Binder design against an SCP2 domain-containing protein from Pseudonocardia

Target sequence: MSGIPYLTQEWLDMSTAVMEPMPPCPGATFVMQCVMTQAPGGGDVVFHRVFDDGRLLRSVLAAHEAPDVVLWSTYDDSILHLTGGLPEKEAFRSGRIRPEGDVALLRTLTPLSRSAEYLAAVDEIARRTDFSAPSQHA

Starting minibinder sequence: GFFGNFLDTLLLVQMLREAERMASDPEVSDEDLLALVREARRFAAEYLDFWEAQGDPNAREISQDFIRDFEEALAARRRFRRRRRR

Modelled complex:
């Protein structure tokens, strides 16, 4: 099975579909924006995810006009995160990955993020991802 | 790599940054700082129990490292209090 190019709208749609059957997580209602800096070809990749009681309603390759939380990361660190190579404590402490806004809202996802369903979904997303750099105009 | 511990780690670091801020804040009571550190130690213990059971070989070291940092925040508070003398 060939992979879906990372951080494309197709990839975001796949990640949303894989996450759709997750059980509800009451109170986890917010918009999270992710900004991946230093992407291939230069510049930033910006997307957002909309959560409603832990359900991932949509993931859109665009900035949201009023996100509740913004997570900043380099593009390369975002790959390490998904593939398990990221030294998270050091990344957060140094500011290499940094949350902004109402970060306490992310705590509402803790029961979901520890669930077997979620962990399996994340593994499935990673397995379906092609991390090869796209062309300059991809 | 387990995406789930990313969120736990983010939350522990946020608690640590707050503990570090509180340690040098004259408007914060010692009891409020101790309460945060107590909560954070419970969270770090939950982190260890859960992620070690999931097979994360680094869970124990990461948990102990967080606990050391929280204890350092308490030590910093004691130094701050001695310098101010009330």
């Amino acid at each position: 099975m060939s992979g879906i190019p990372y951080l494309t709208q197709e990839w975001l749609d796949m990640s949303t579909a894989v996450m759709e059957p997750m059980p509800p997580c009451p109170g986890a209602t917010f918009v999270m924006q992710c900004v991946m800096t230093q992407a291939p070809g230069g510049g930033d990749v910006v997307f957002h995810r909309v959560f409603d009681d832990g359900r991932l309603l949509r993931s859109v390759l665009a900035a949201h006009e009023a996100p509740d939380v913004v997570l900043w990361s380099t593009y390369d660190d975002s790959i390490l995160h998904l593939t398990g190579g990221l030294p998270e404590k050091e990344a957060f402490r140094s500011g290499r990955i940094r949350p902004e806004g109402d970060v306490a809202l992310l705590r509402t996802l803790t029961p979901l993020s520890r669930s077997a369903e979620y962990l399996a979904a994340v593994d499935e997303i990673a397995r379906r991802t092609d991390f090869s750099a796209p062309s300059q105009h991809a | 790599g387990f995406f789930g511990n990313f969120l736990d780690t983010l939350l522990l670091v946020q608690m640590l940054r707050e503990a570090e801020r509180m340690a040098s804040d004259p408007e914060v009571s010692d009891e409020d700082l101790l309460a945060l550190v107590r909560e954070a130690r419970r969270f770090a213990a939950e982190y260890l129990d859960f992620w070690e059971a999931q097979g994360d070989p680094n869970a124990r070291e990461i948990s102990q490292d967080f606990i050391r940092d929280f204890e350092e925040a308490l030590a910093a508070r004691r130094r701050f209090r001695r310098r101010r003398r009330r």

All structures here are computed models, so every effect on binding is a prediction, not a measurement.

What happens with valine in place of Leu7 and asparagine in place of both Leu10 and Gln14, all in the binder's first helix? The mutant is predicted to bind worse. Val7 gives up the target's Leu106 while keeping Leu109 and adding Thr110 and Ser113. Asn10 retains the target's Phe92 but loses Pro99 and Leu106, and position 14 makes little contact either way. The shorter side chains probably cover this hydrophobic patch less well.

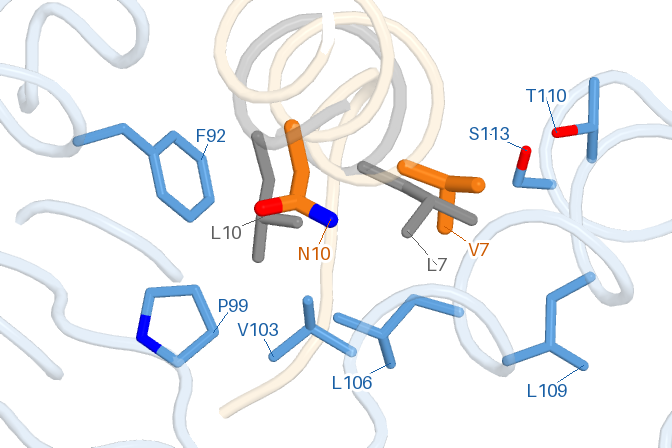
Valine at 7 and asparagine at 10 near target Phe92, Leu106 and Leu109, with old side chains gray, new ones orange and target residues blue. Here and below, any dashes link polar atoms that lie close in one sampled model; the discussion ignores those that don't recur across predictions.

How does the binder fare with glutamate in place of Leu10, aspartate in place of Glu20 and, in the second helix, proline in place of Glu39? Together they are predicted to diminish binding sharply, and no reliable complex emerges. Leu10 lies in a nonpolar patch ill suited to charge, while Glu20 and Glu39 form salt bridges with the target's Arg93 and Arg107. Proline may also disrupt the helix, so the blame cannot be assigned.

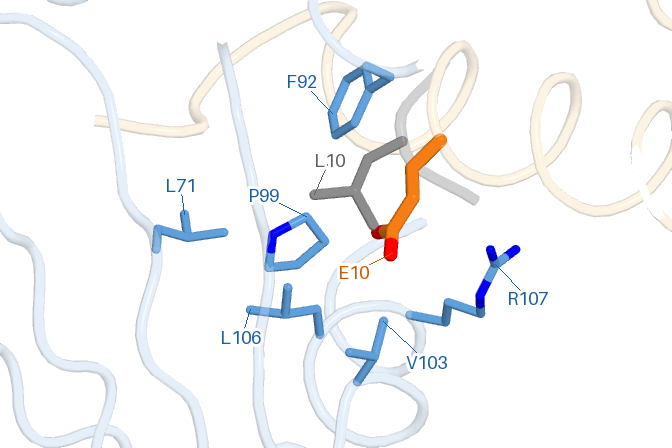
Glutamate in place of Leu10, with target Phe92, Pro99 and Leu106.

What about tyrosine in place of Leu11, isoleucine in place of Val13 and glutamine in place of Glu20, along the first helix? Predicted binding is about unchanged. Tyr11 rests on the target's Arg107 as leucine does, Ile13 keeps Phe92 but loses Lys89 and Arg93, and Gln20 drops the Arg93 salt bridge. A new hydrogen bond from the binder's Gln14 to Arg107 may compensate. The starting design remains the parent sequence, the best so far and the base for further substitutions.

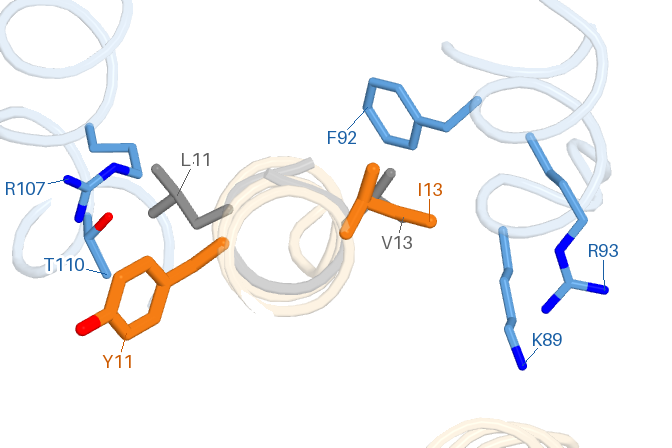
Isoleucine at 13 and tyrosine at 11, with target Lys89, Phe92, Arg93 and Arg107.

What follows from threonine in place of Leu7, arginine in place of Asp8 and tyrosine in place of second-helix Phe43? This mutant is predicted to bind far worse, with no dependable placement on the target. In the parent sequence, Leu7 meets the target's Leu106 and Leu109, Asp8 pairs with Arg114, and Phe43 leans on Arg107. Putting a positive charge opposite Arg114 is one plausible cause.

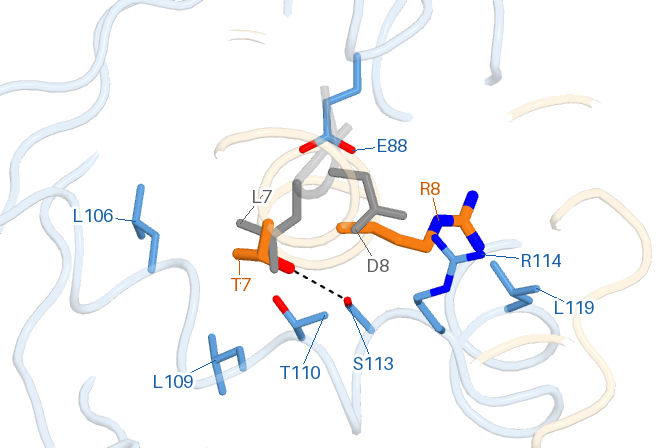
Threonine at 7 and arginine at 8, with target Leu106, Leu109 and Arg114.

What is the effect of leucine in place of Gly1, at the binder's tip, and glutamine in place of Asp8? The pair is predicted to diminish binding. Leu1 reaches the target's Arg49, whereas glycine only grazes Gly84. Gln8 still touches the target's Arg114 but cannot form a salt bridge, a loss that may outweigh the new contact.

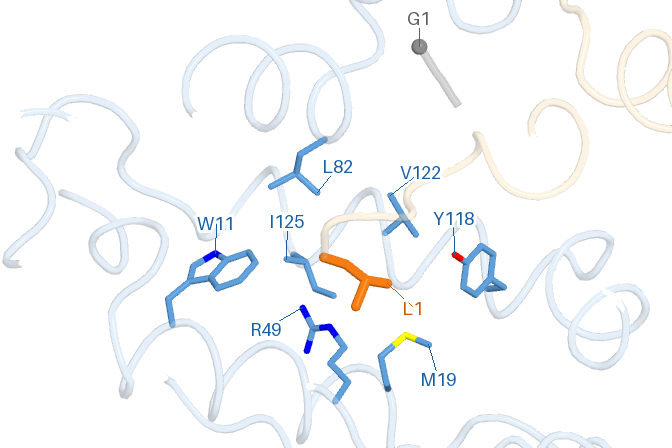
Leucine in place of Gly1 near target Arg49, Leu82 and Tyr118, with the old binder laid onto the new pose.

What does histidine in place of Phe50 do in the second helix? It is predicted to boost binding. Phenylalanine lies against the target's Arg114 and Leu119. Histidine leaves Leu119 but stays on Arg114 and hydrogen-bonds to its backbone, and the binder's Trp51 now touches that arginine too. A ring that can both pack and hydrogen-bond seems to suit this spot, and His50 enters the parent sequence.

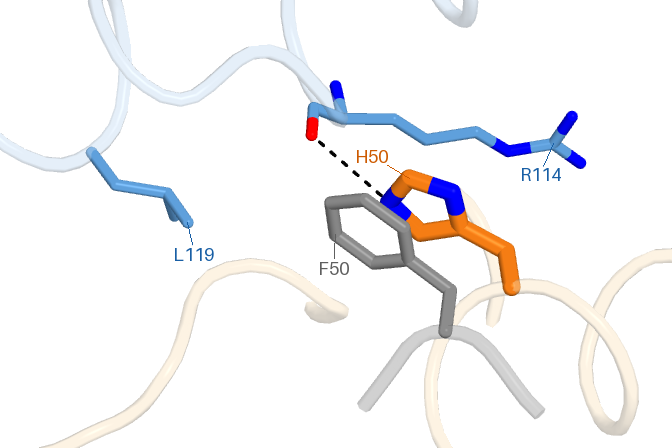
Histidine in place of Phe50, with target Arg114 and Leu119.

How do lysine in place of Gln14 and aspartate in place of second-helix Glu46 compare? The mutant is predicted to bind worse. Lys14 keeps the target's Val103 but loses Pro99. Aspartate has glutamate's charge but is one carbon shorter, and the salt bridge to the target's Arg114 dwindles to a faint contact, suggesting that reach matters as well as charge.

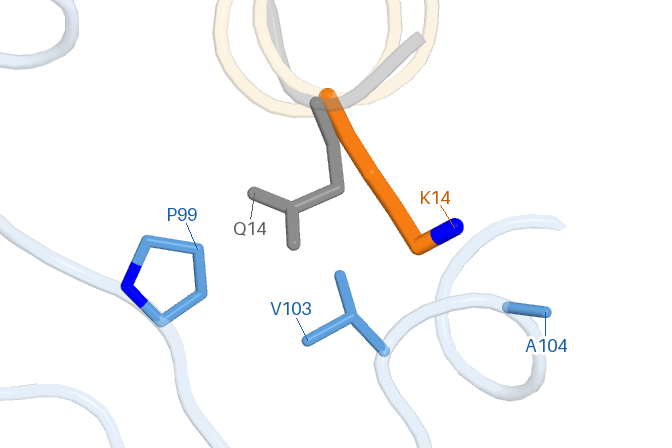
Lysine in place of Gln14, with target Pro99, Val103 and Ala104.

What results from leucine in place of Glu20, methionine in place of Glu46 and alanine in place of His50? These are predicted to diminish binding greatly. Leu20 loses the target's Arg93. Met46 and Ala50 still touch Arg114, but without the salt bridge or backbone hydrogen bond. Nonpolar contact appears a poor replacement for polar pairing with these arginines.

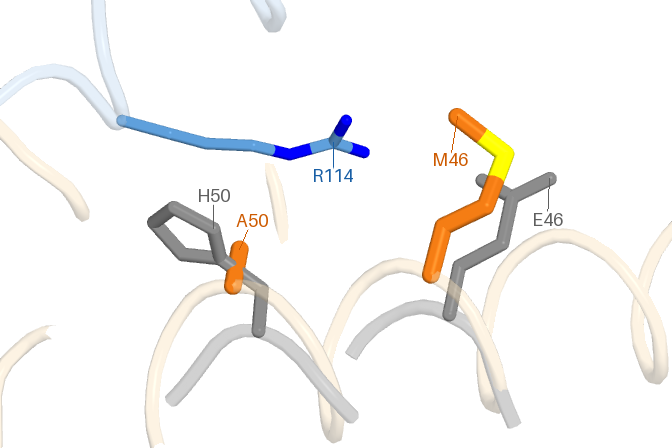
Alanine at 50 and methionine at 46, with target Arg114.

What if the binder has glutamine in place of both Val13 and third-helix Phe66? It is predicted to bind much worse, and it shifts on the target. Both original residues pack against the target's Lys89, and neither glutamine does. Gln13 also loses Arg93, though it keeps Phe92 and hydrogen-bonds to its backbone. The long carbon stem of Lys89 probably favors nonpolar neighbors.

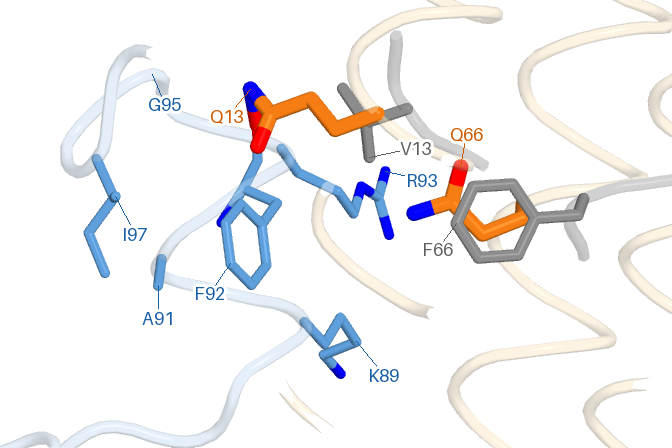
Glutamines at 13 and 66, with target Lys89, Phe92 and Arg93.

What comes of tyrosine in place of Leu7, arginine in place of Glu39 and isoleucine in place of Phe43? The combination is predicted to diminish binding severely, and the binder settles into a different position. Leu7 spans the target's Leu106, Leu109, Thr110 and Ser113, whereas Tyr7 keeps only Leu106. Positions 39 and 43 both lose the target's Arg107, which Arg39 may repel.

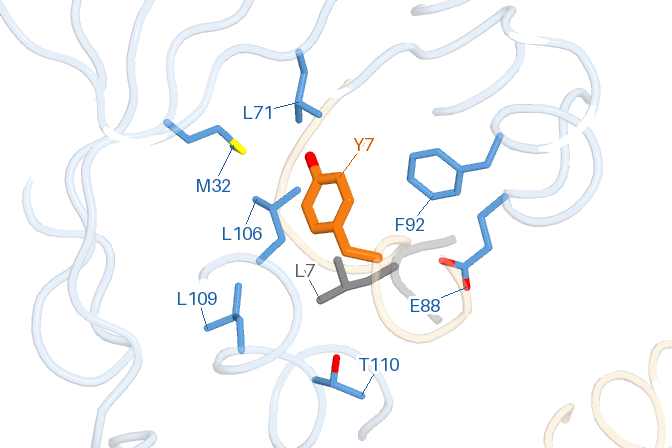
Tyrosine in place of Leu7, with target Leu106, Leu109 and Thr110.

And glycine in place of Asp8, with leucine in place of Phe43? The mutant is predicted to bind far worse, and the model cannot dock it with confidence. Glycine removes the acid that pairs with the target's Arg114 and may loosen the first helix. Leucine removes the ring beside Arg107, and either substitution could contribute.

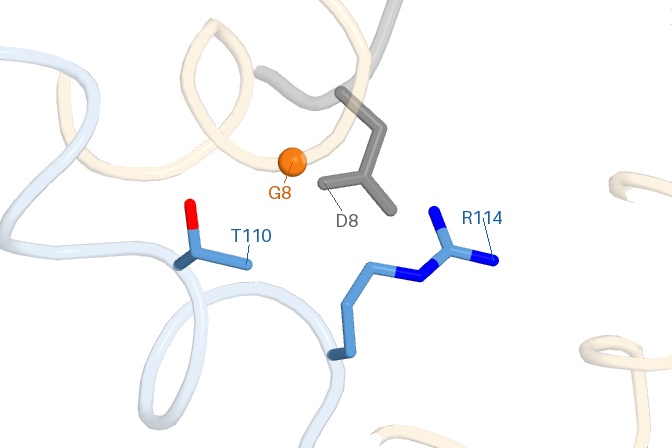
Glycine in place of Asp8, with target Thr110 and Arg114.

How does a mutant do with tryptophan in place of Leu7, aspartate in place of Glu46 and threonine in place of Trp51? It is predicted to bind worse. Trp7 loses the target's Thr110 but adds Met32, Leu71 and a hydrogen bond to Tyr118. In the second helix, however, Asp46 scarcely reaches the target's Arg114, and Thr51 loses both Arg114 and Leu119. Those losses could mask any benefit from the larger ring.

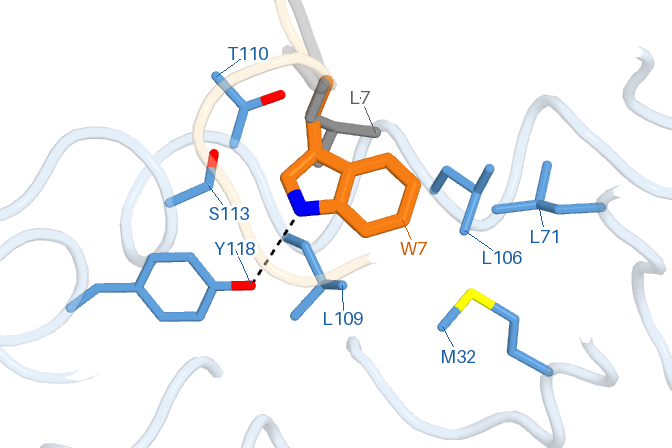
Tryptophan in place of Leu7, with target Met32, Leu71, Leu106 and Tyr118.

What does tyrosine in place of Leu10 do alone? It is predicted to diminish binding markedly. Tyr10 keeps the target's Phe92 and Pro99 and adds Val103, but the binder's Phe6, Leu7 and Glu46 lose their respective contacts with Leu86, Thr110 and Arg114. The bulky, polar-tipped ring may fit this nonpolar site poorly and unsettle its neighbors.

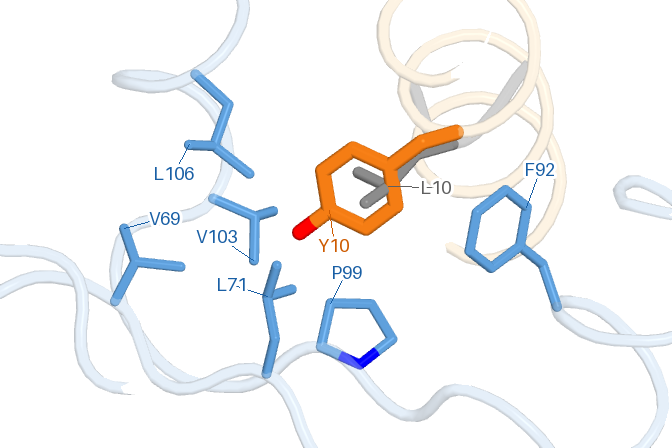
Tyrosine in place of Leu10, with target Phe92, Pro99 and Val103.

What about glycine in place of Glu20? This mutant is predicted to bind worse. The salt bridge to the target's Arg93 goes, as does the binder's Arg17 packing there, although its Asp69 picks up that arginine. The earlier mutant with Gln20 lost the same bridge with no net cost, so glycine's weak helix-forming tendency may also matter.

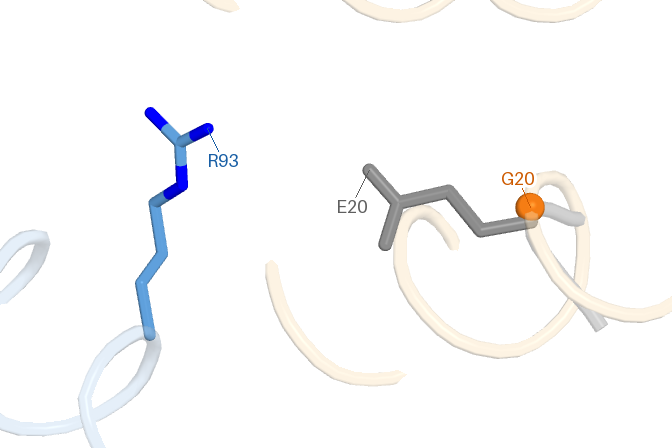
Glycine in place of Glu20, with target Arg93.

What happens with proline in place of Phe3, in the opening loop, and isoleucine in place of first-helix Thr9? The pair is predicted to boost binding. Pro3 gives up the target's His81 and just brushes Leu119, while the binder's Gly1 gains backbone hydrogen bonds to Gly84 and Leu86. Ile9 meets the target's Glu88, Lys89 and Phe92 as threonine does, but with a wholly nonpolar surface. A stiffer loop or better packing could be responsible, and both substitutions join the parent sequence.

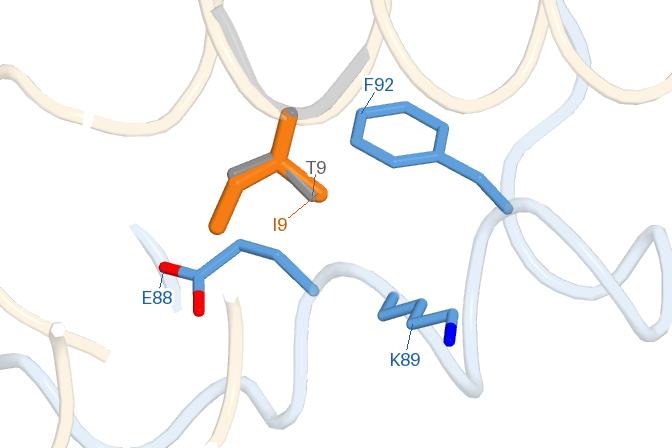
Isoleucine in place of Thr9, with target Glu88, Lys89 and Phe92.

How about leucine in place of Pro3, glutamine in place of Leu10 and glutamate in place of Phe66? The mutant is predicted to bind much worse and yields no trustworthy pose. Pro3 makes little contact, but Leu10 covers the target's Phe92, Pro99 and Leu106, and Phe66 rests on Lys89. Making those two positions polar is a likely cause.

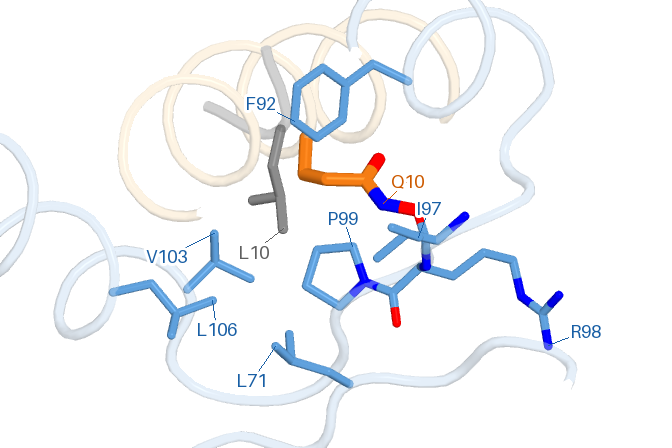
Glutamine in place of Leu10, with target Phe92, Pro99 and Leu106.

What is the result of threonine in place of Asn5 and asparagine in place of Arg17, in the first helix, with glycine in place of third-helix Arg84? This mutant is predicted to bind better. Thr5 hydrogen-bonds to the target's Glu88, which Asn5 hardly reaches. Asn17 replaces arginine's bonds to the backbone of Phe92 and Arg93 with a hydrogen bond to Arg93, perhaps easing charge repulsion. Position 84 makes no lasting contact either way. The binder's Gly1 loses its backbone bonds, while its Phe2 gains the target's Met32, Leu106 and Tyr118. No substitution can be credited alone, and all three are carried forward.

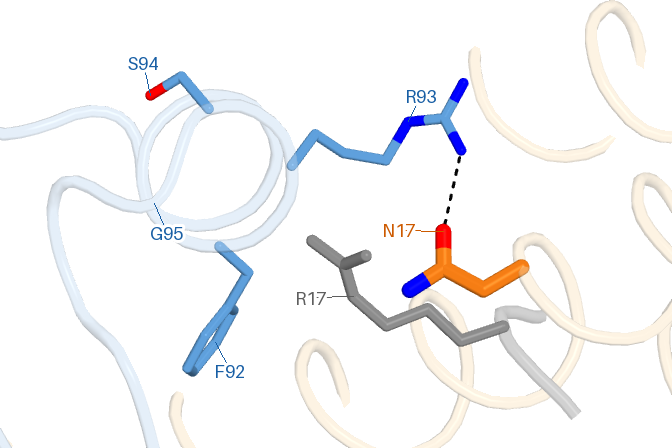
Asparagine in place of Arg17, with target Phe92 and Arg93.

What of aspartate in place of Leu10, methionine in place of second-helix Tyr47 and phenylalanine in place of His50? They are predicted to diminish binding steeply, leaving no convincing complex. Aspartate brings charge to a site formed by the target's Phe92, Pro99 and Val103, which is probably costly. Tyr47 only skims the target's Arg114, but phenylalanine cannot make His50's hydrogen bond to that residue.

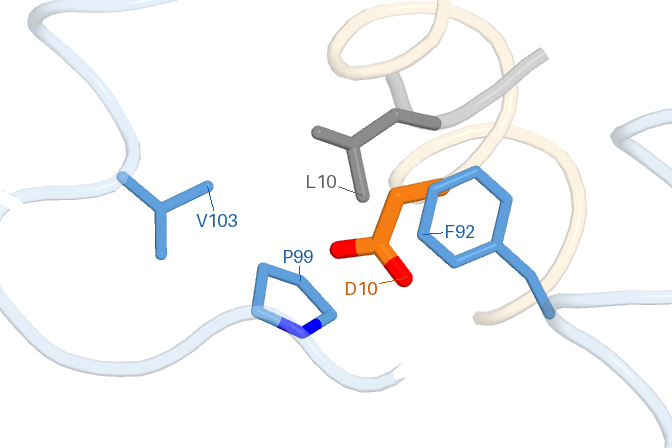
Aspartate in place of Leu10, with target Phe92, Pro99 and Val103.

What does histidine in place of Asp65 do in the third helix? The mutant is predicted to bind worse. Asp65 sits near the target's like-charged Glu90, but its backbone hydrogen-bonds to Lys89. His65 barely meets Lys89, and the binder's Phe2 loses Met32, Leu106 and Tyr118. These losses seem to outweigh any relief from repulsion.

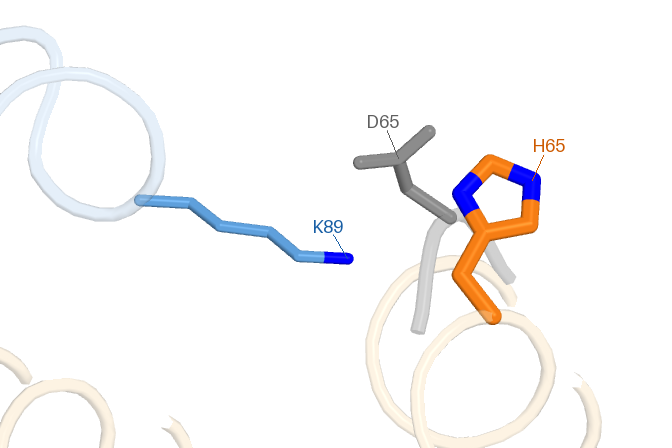
Histidine in place of Asp65, with target Lys89.

The best design overall is the parent sequence carrying Pro3, Thr5, Ile9, Asn17, His50 and Gly84. It is predicted to bind far better than the starting design, with a confidently modeled interface.

Final sequence: GFPGTFLDILLLVQMLNEAERMASDPEVSDEDLLALVREARRFAAEYLDHWEAQGDPNAREISQDFIRDFEEALAARRRFRRRGRR

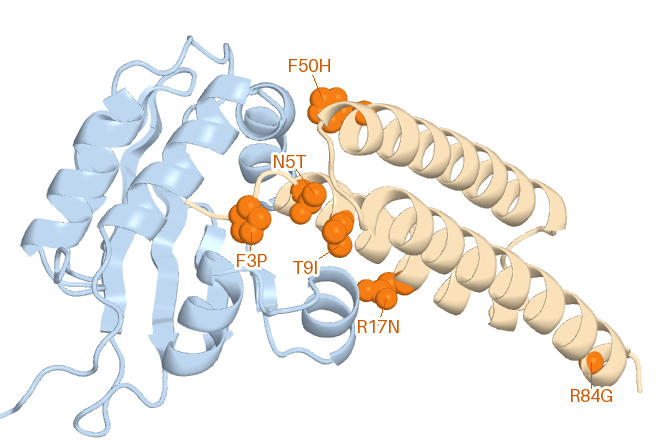
The final complex, with the target pale blue, the binder pale orange and side chains that differ from the start as orange spheres.

The predictions favor a nonpolar first-helix face, with the binder's Phe6, Leu7, Ile9, Leu10 and Val13 covering the target's patch around Phe92, Pro99 and Leu106, helped by Phe2 from the loop. Position 10 looks especially demanding, since every mutant replacing its leucine is predicted to bind worse.

Around this core, the models favor partners for the target's charged residues. Arg114 takes the acidic Asp8, the hydrogen-bonding His50 and the aromatic Trp51. Arg93 takes Asn17 and Glu20, Glu88 takes the hydroxyl of Thr5, and Lys89 takes the ring of Phe66, the charge of Asp69 and the backbone of Asp65. They disfavor polar or bulky residues at binder position 10, glycine at 20 and histidine at 65. On the weaker evidence of combined substitutions, they also argue against removing the acid at 8, shortening Glu46, making Phe66 polar or facing the target's arginines with positive charge.